Engineer: The binder covers a mostly helical surface of a putative pterin-4-alpha-carbinolamine dehydratase, where alanines and larger hydrophobic residues lie among charged ones.

The target is: MPRLSEAEIAEQLAQRPDWSLENNEIVRTFRLANFPAAIAFVTHVAFLAEAAGHHPDIDIRYNRVRLALTTHDAGGLTEKDFALAAAIDEIMG

The starting nanobody, numbered sequentially like the target, is: DVQLQASGGGSVQAGGSLRLSCVASQNVDTFLLLGWYRQVPGSQRERVALITGGLILYAGSVEGRFTISRDNAKNSIYLQMNNLKPEDSAVYYCRAIGTRDYWGQGTQVTVSS

Structure prediction before any mutation:
């Protein structure tokens, strides 16, 4: 599970403009219609993350959900982070 | 690389049924997310159904009528479409998301009144 280079990260982020690089993490904040919708979205992310064996940091503030992805064992970003980001974007719609 | 082959489209009268198949060139359980999309000429592709290891999602317009399923032994996903309506007419595409994003070539579904 190789850590991605800066060039590889830039290439991946170009395909996913709603995600941004913050230190060694990729981050996106989602704005849902209300708090129940935010909790439902987090539940869907939880199922996806468990199936992938890779889990984001999740921060819920009312209708806003901040997801942060990194691969701790690699000390940075890997393909797992971007694959999960892509799938999360797709379940959001 | 990975190839997806969609089939099962055709013409059917309203109220009828069709079953779409999508065969992958590698094991489908290696993908994080699999799904069916559809597109009417001049419009953007629309999500129809998604499947992962623990979650199935449907577009509201097809919920209760369409069923997505997966058969790992056959490297396939399916879309069972019941009670078809003219507005379901479209080209249907299968999609697989893993480390890369793959699309099938599409199969035409035409529902007549």
């Amino acid at each position: 599970m190789p850590r991605l280079s800066e060039a590889e990260i830039a290439e991946q982020l170009a395909q996913r403009p709603d995600w941004s690089l913050e230190n060694n993490e990729i981050v996106r904040t989602f704005r849902l219609a209300n708090f129940p919708a935010a909790i439902a979205f987090v539940t869907h992310v939880a199922f996806l993350a468990e199936a992938a064996g890779h889990h984001p940091d999740i921060d819920i503030r009312y209708n806003r959900v901040r997801l942060a992805l990194t691969t701790h064992d690699a000390g940075g970003l890997t393909e797992k982070d971007f694959a999960l980001a892509a799938a999360i974007d797709e379940i959001m719609g | 690389d990975v190839q997806l082959q969609a089939s099962g489209g055709g013409s059917v009268q309203a109220g009828g049924s069709l079953r779409l198949s999508c065969v992958a060139s590698q094991n489908v359980d290696t993908f994080l997310l699999l799904g069916w999309y559809r597109q009417v000429p001049g419009s953007q592709r629309e999500r129809v159904a998604l499947i992962t290891g623990g979650l199935i999602l449907y577009a509201g317009s097809v919920e209760g009528r369409f069923t997505i399923s997966r058969d790992n032994a056959k490297n396939s996903i399916y879309l069972q479409m019941n009670n078809l309506k003219p507005e379901d007419s479209a080209v249907y595409y299968c999609r697989a998301i893993g480390t890369r994003d793959y699309w099938g070539q599409g199969t035409q579904v035409t529902v007549s009144s």

Analyst: Every structure and outcome here is a computed prediction, with no binding measurements behind it. Initially, target E90 takes a hydrogen bond from binder Y37 and a salt bridge from binder R95, while leucines in CDR1 and CDR2 rest against the helices.

Engineer: I only have budget for designs that improve binding. Does G to D at position 54, with L to R at 57 and T to S at 99, qualify?

Analyst: It qualifies; predicted binding goes up, making this the incumbent, the design that edits now build on. R57 keeps leucine's contact with target I91 and adds a hydrogen bond to its backbone. D54 has no steady partner, and S99 only grazes target E79, where threonine packed. The pose shifts: CDR1 loses some packing, while binder R47 gains a salt bridge to target E90. No single edit can take the credit.

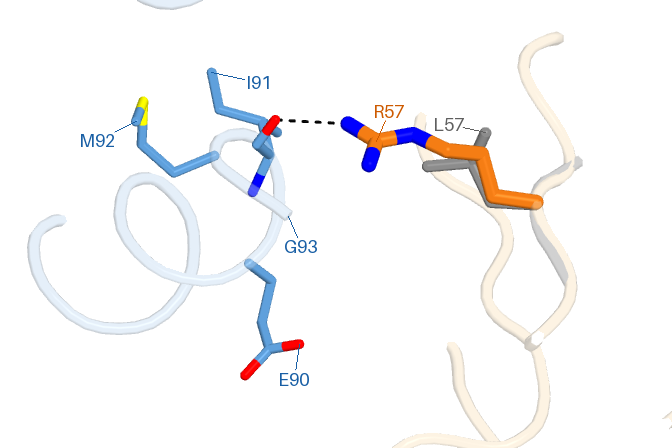
L to R at position 57 near target E90 to G93, with the old binder laid onto the new pose, the old side chain gray, the new orange and the target blue. Here and below, any dashes link polar atoms that lie close in one sampled model; only those that persist from model to model count as bonds in the text.

Engineer: Does I to V at position 97 undermine what the incumbent does well?

Analyst: Yes, predicted binding falls. Isoleucine in CDR3 spans target A83, A86 and A87, while valine reaches only A83. In this setting, the shorter side chain probably leaves that patch underfilled.

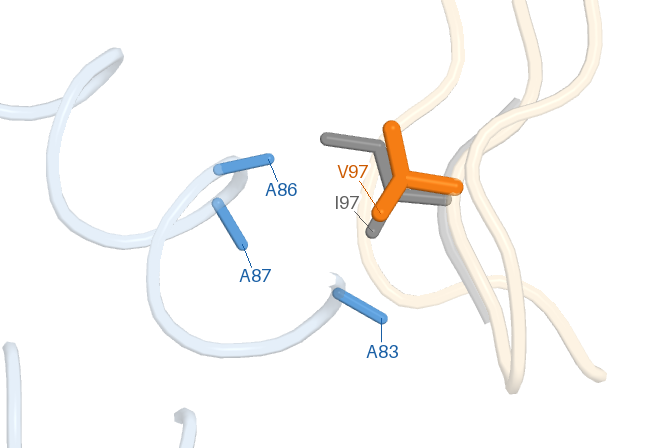
I to V at position 97, beside target A83, A86 and A87.

Engineer: Does L to A at position 50, with R to Y at both 95 and 100, strengthen the binder's hold?

Analyst: No, predicted binding gets far weaker, and no reliable pose emerges. L50 only brushed target E90, but R95 and R100 formed salt bridges to target E90 and E79. Losing both charges is a plausible cause, though the edits aren't separated.

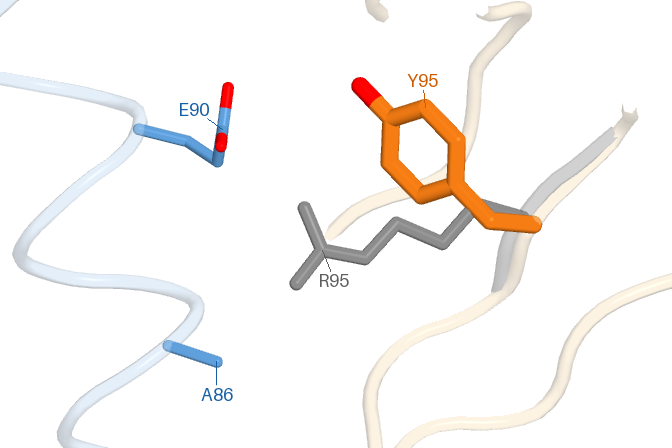
R to Y at position 95, laid onto the earlier pose near target A86 and E90.

Engineer: Can you tell me whether D to N at position 101 damages the interface?

Analyst: Yes, binding is expected to suffer badly. D101 in CDR3 pairs with target R16. Asparagine has a similar shape but no charge, suggesting that the pairing matters here, although the new pose is too uncertain to inspect.

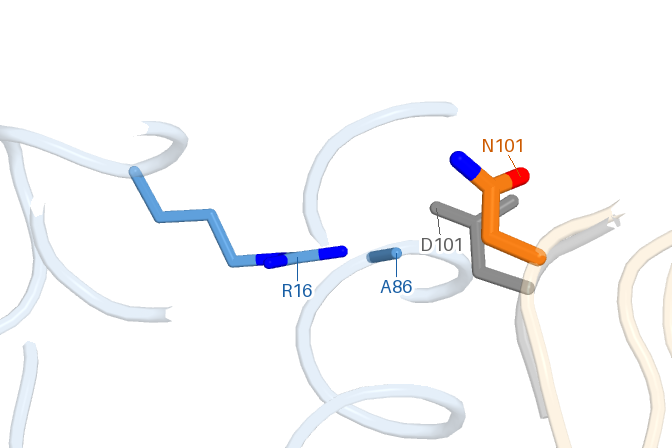
D to N at position 101, beside target R16 and A86.

Engineer: Were the binder to carry R to N at position 100, how would it fare?

Analyst: Likely worse than the incumbent. Asparagine still touches target E79, but a hydrogen bond replaces the salt bridge. A neutral amide seems a poorer partner for that carboxylate.

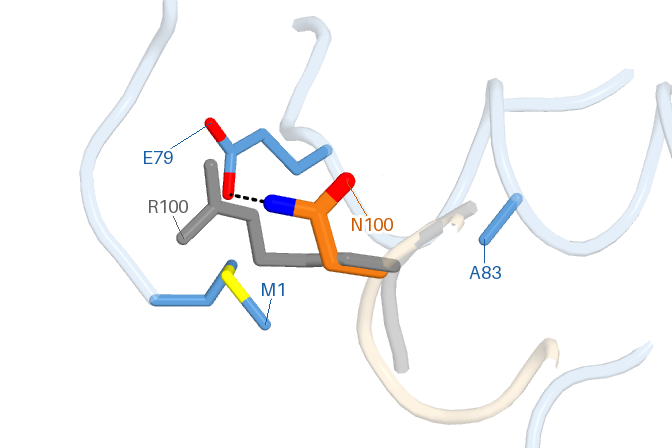
R to N at position 100, beside target M1, E79 and A83.

Engineer: Does it bind better with L to F at position 32, L to H at 50 and S to R at 99?

Analyst: No, it is predicted to bind worse. F32 extends leucine's coverage of target A51 and A52 to A83, L84 and A87. H50 loses a faint contact with target E90, and R99 settles against target M1. Meanwhile, binder R47 loses its salt bridge and binder R57 its backbone hydrogen bond. The extra packing may not repay those polar losses.

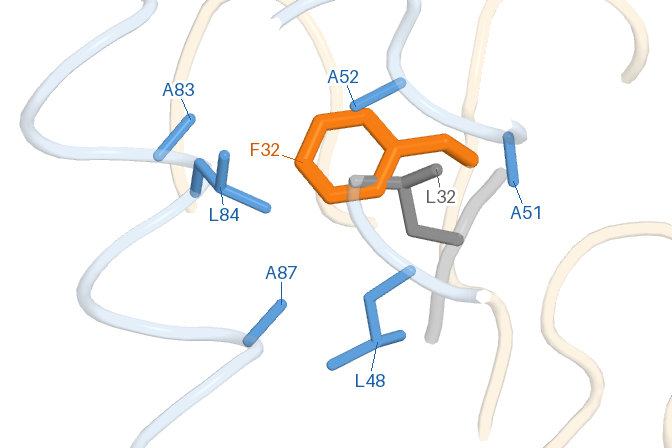
L to F at position 32, beside target A51, A52, A83, L84 and A87.

Engineer: Does D to M at position 101 earn a place in my budget?

Analyst: It doesn't; predicted binding goes down. Methionine lies against target R16, F82 and A83 but cannot form aspartate's salt bridge. That packing may explain why it costs less than asparagine did.

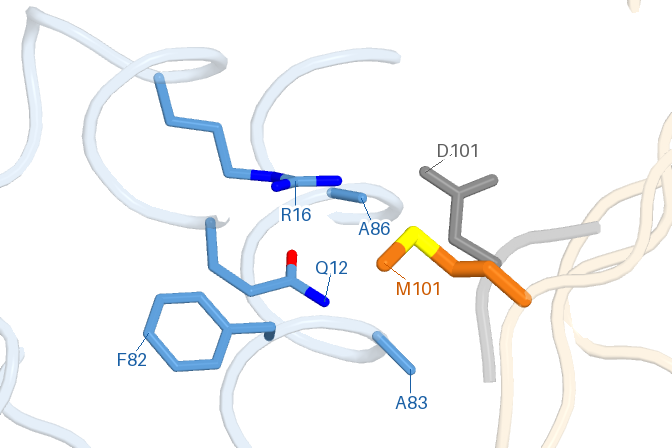
D to M at position 101, beside target R16, F82 and A83.

Engineer: Does G to D at position 98 undermine the incumbent?

Analyst: No, it keeps pace in the prediction, though it isn't adopted. Both residues merely skim target A83, so the added carboxylate appears to have little to engage.

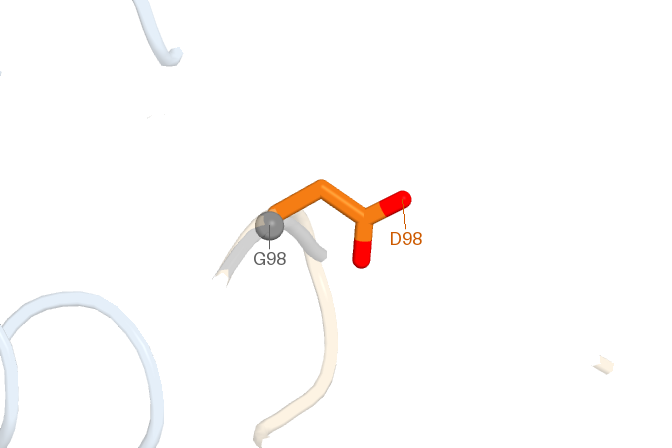
G to D at position 98, with no target residue close enough to draw.

Engineer: Does L to Y at position 33, with R to S at 57 and S to G at 99, strengthen the hold?

Analyst: No, modelled binding gets much weaker, with no dependable pose. L33 sat against target E90, R57 bonded to the backbone of target I91, and S99 made only glancing contacts. Crowding by tyrosine or the loss of arginine's reach could each contribute.

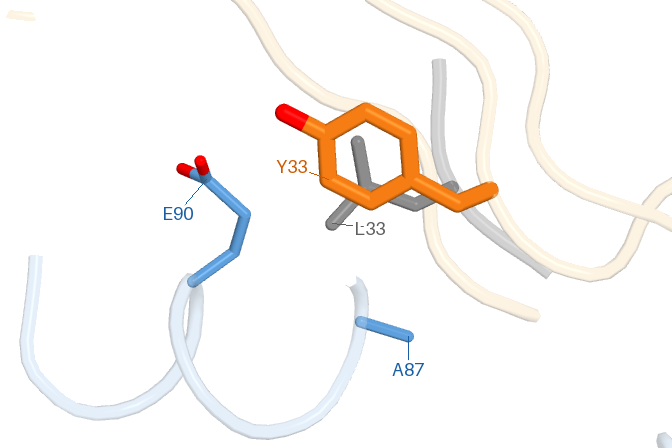
L to Y at position 33, beside target A87 and E90.

Engineer: Would R to K at position 57 damage the interface?

Analyst: No, binding is expected to hold, though the incumbent keeps arginine. Lysine gives up packing against target I91 but preserves the hydrogen bond to its backbone. A long, positive donor seems sufficient.

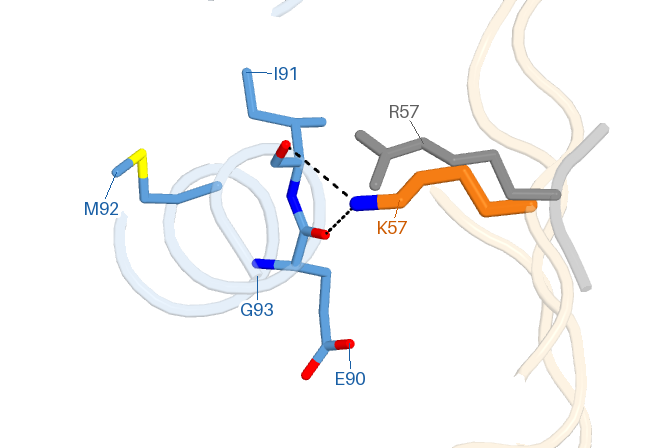
R to K at position 57, beside target E90 to G93.

Engineer: How would R to S at position 57 fare alone?

Analyst: Likely worse than the incumbent. Serine loses both the packing and the hydrogen bond at target I91, presumably because it is too short. The drop is smaller than when positions 33 and 99 changed too, so those edits probably added harm.

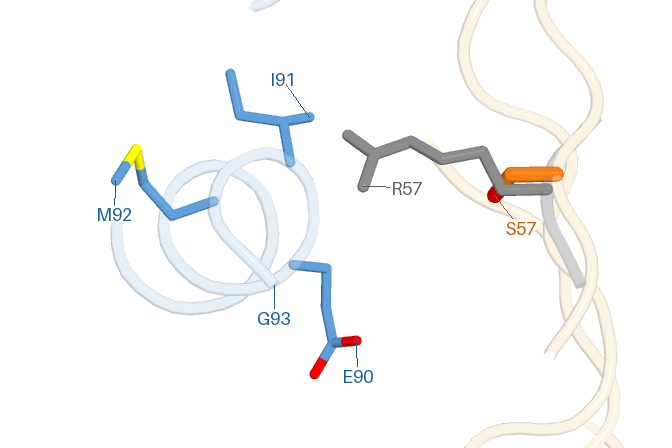
R to S at position 57, beside target E90 to G93.

Engineer: Is binding better with G to N at position 98, R to Y at 100 and D to H at 101?

Analyst: No, it is predicted to be far worse, and the binder cannot be placed with confidence. G98 hardly met the target, but R100 and D101 paired with target E79 and R16. Removing both salt bridges may explain it, in line with the single edits there.

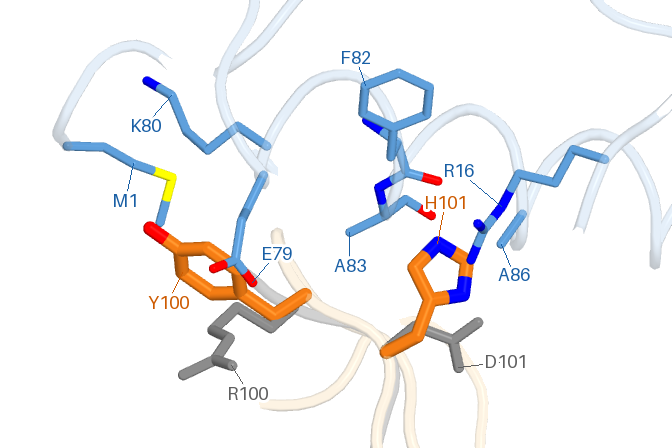
R to Y at position 100 and D to H at 101, laid onto the earlier pose near target R16 and E79.

Engineer: Does G to R at position 53 qualify for my budget?

Analyst: It qualifies; computed binding goes up, and this becomes the incumbent. Glycine had no stable contact, whereas arginine reaches from CDR2 to pack against target A51. Binder L33, L50 and T52 also gain packing on target A87, E90 and L48, respectively. The benefit may come from a closer overall fit, and it arrives even though binder D101 loses its salt bridge to target R16.

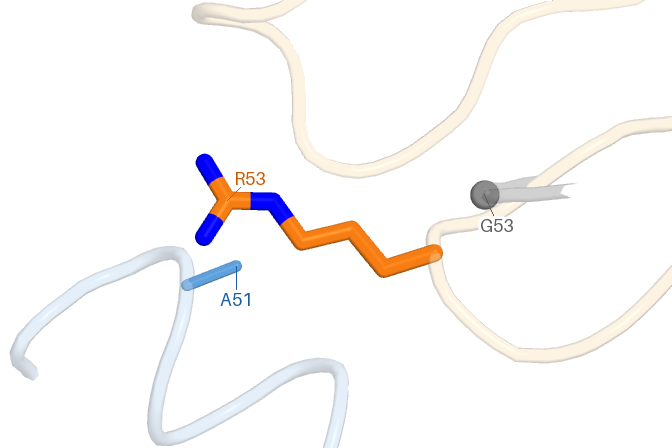
G to R at position 53, beside target A51.

Engineer: Does D to S at position 54, with R to K at 95 and I to T at 97, undermine that design?

Analyst: Yes, severely in the prediction, leaving no trustworthy pose. In the incumbent, D54 hydrogen-bonds to target H44 and touches F47, R95 pairs with target E90, and I97 covers the alanine patch. Lysine keeps the charge but alters its geometry, and threonine brings a hydroxyl to a nonpolar surface. Any of the three edits could be responsible.

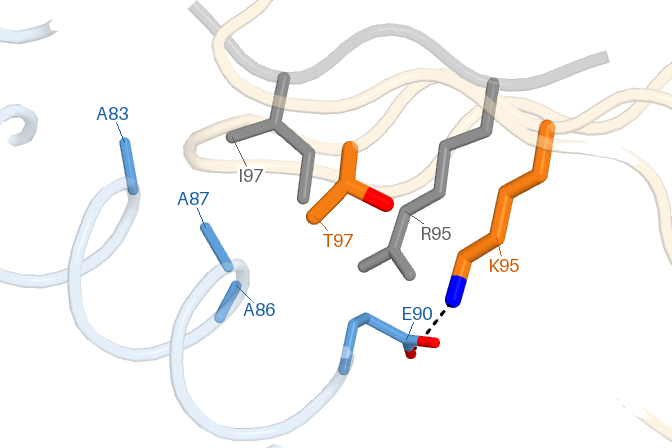
I to T at position 97 and R to K at 95, beside target A83, A86, A87 and E90.

Engineer: Does L to F at position 55 strengthen the hold?

Analyst: No, predicted binding stays roughly where it was, so the incumbent stands. Leucine touches target H44 and I91, and the ring adds target F47 and L48. Target H44 also switches its hydrogen bond from binder D54 to R57. The gains may be offset by what D54 loses.

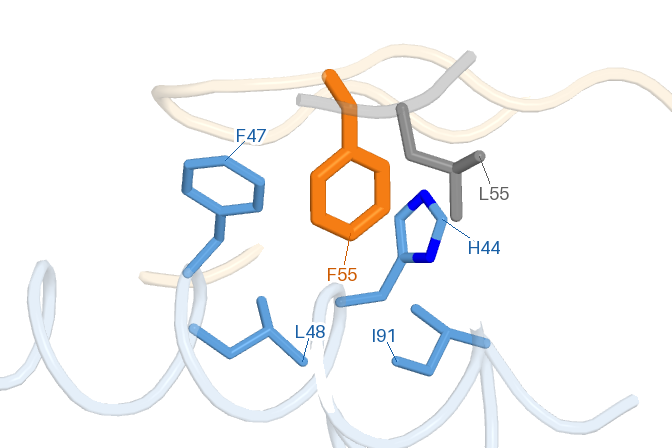
L to F at position 55, beside target H44, F47, L48 and I91.

Engineer: Can you tell me whether I to V at position 97 damages this incumbent's interface?

Analyst: No, this time binding is expected to hold, though the incumbent stays. Of the three target alanines, valine retains only A86, and binder D54 lets go of target H44. However, binder L32 and L55 gain packing, and the backbone of binder G98 bonds to target R16. Those adjustments may cushion an edit that hurt before.

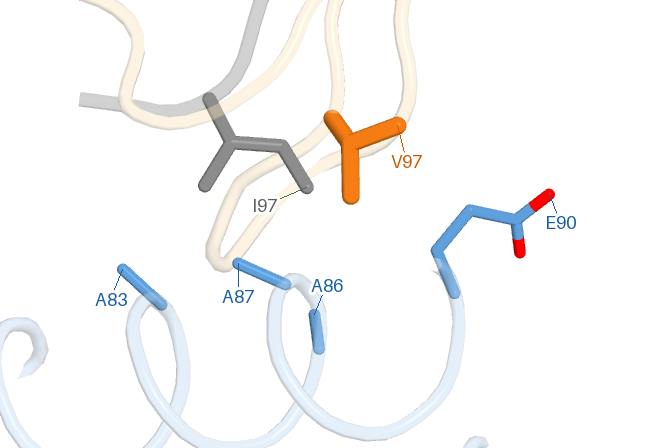
I to V at position 97, beside target A83, A86, A87 and E90.

Engineer: Were the binder to carry T to S at position 30, L to F at 55 and I to V at 97, how would it fare?

Analyst: Better, by the prediction, and all three carry forward into a new incumbent. F55 again adds target F47 and L48, V97 keeps only target A86, and position 30 has no steady contact either way. Binder R57 takes over from D54 in bonding and packing with target H44, and the backbone of binder S99 bonds to target Q12. Neither F55 nor V97 helped alone, and S30 is untested alone, so the gain belongs to the combination; the contacts don't fully explain it.

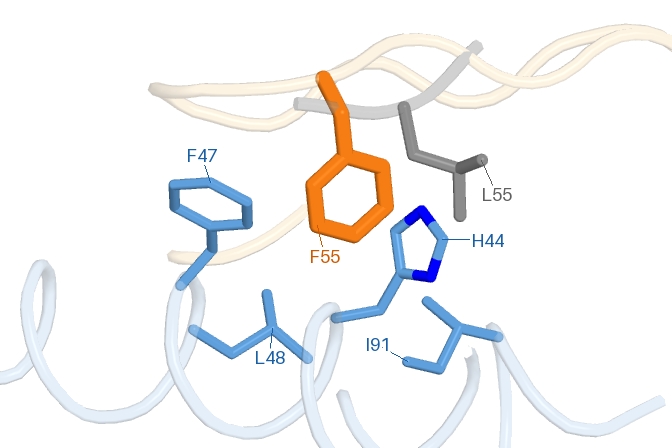
L to F at position 55, beside target H44, F47, L48 and I91.

Engineer: Does it bind better with F to Y at position 55?

Analyst: No, predicted binding is far worse, with no credible pose. Phenylalanine nestles among target H44, F47, L48 and I91. Tyrosine's hydroxyl may crowd that largely nonpolar site or be buried without a partner.

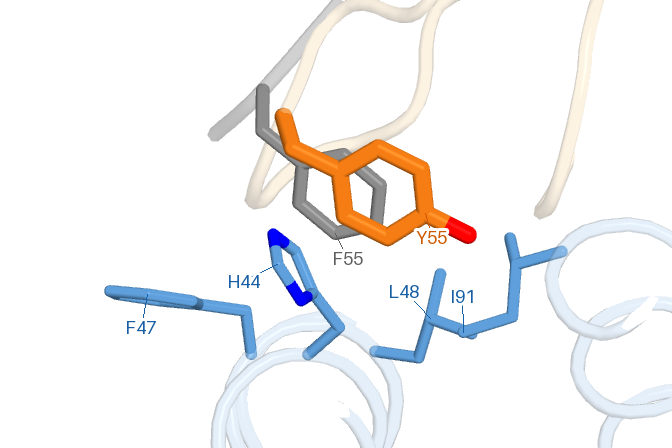
F to Y at position 55, laid onto the earlier pose near target H44, F47, L48 and I91.

Engineer: Which design is best overall?

Analyst: The one that adds S30, R53, D54, F55, R57, V97 and S99 to the starting nanobody. It is predicted to bind far better than the start, with a confidently modelled interface.

Its sequence is: DVQLQASGGGSVQAGGSLRLSCVASQNVDSFLLLGWYRQVPGSQRERVALITRDFIRYAGSVEGRFTISRDNAKNSIYLQMNNLKPEDSAVYYCRAVGSRDYWGQGTQVTVSS

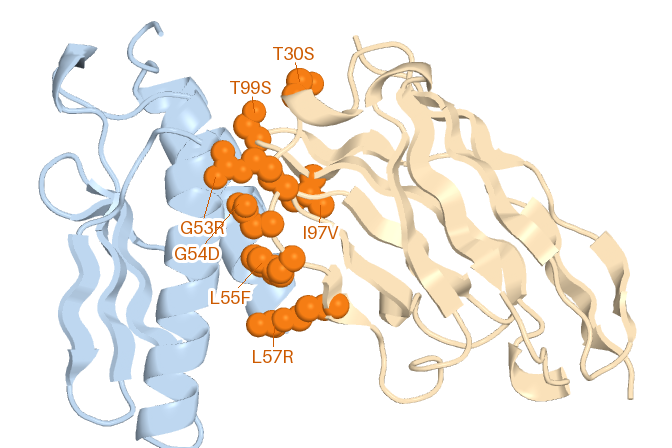
The whole final complex, with the target pale blue, the binder pale orange and side chains that differ from the start as orange spheres.

Engineer: So what does this target want from a binder?

Analyst: The predictions favor surrounding target E90 with polar partners, here binder Y37, R47 and R95, with leucines at binder positions 32, 33 and 50 packing nearby. In CDR2, they favor arginine at 53 against target A51, leucine or phenylalanine at 55 between target H44 and I91, and a long, positive donor at 57 for the backbone of target I91. In CDR3, they favor keeping R100 and D101, although their salt bridges don't persist in the best design, and a hydrophobic residue at 97, where valine's success depends on the other edits present.

They disfavor tyrosine at binder position 55, serine at 57 and neutral replacements at 100 or 101. Extra packing alone is no assurance of better predicted binding, especially when salt bridges or hydrogen bonds are lost along the way.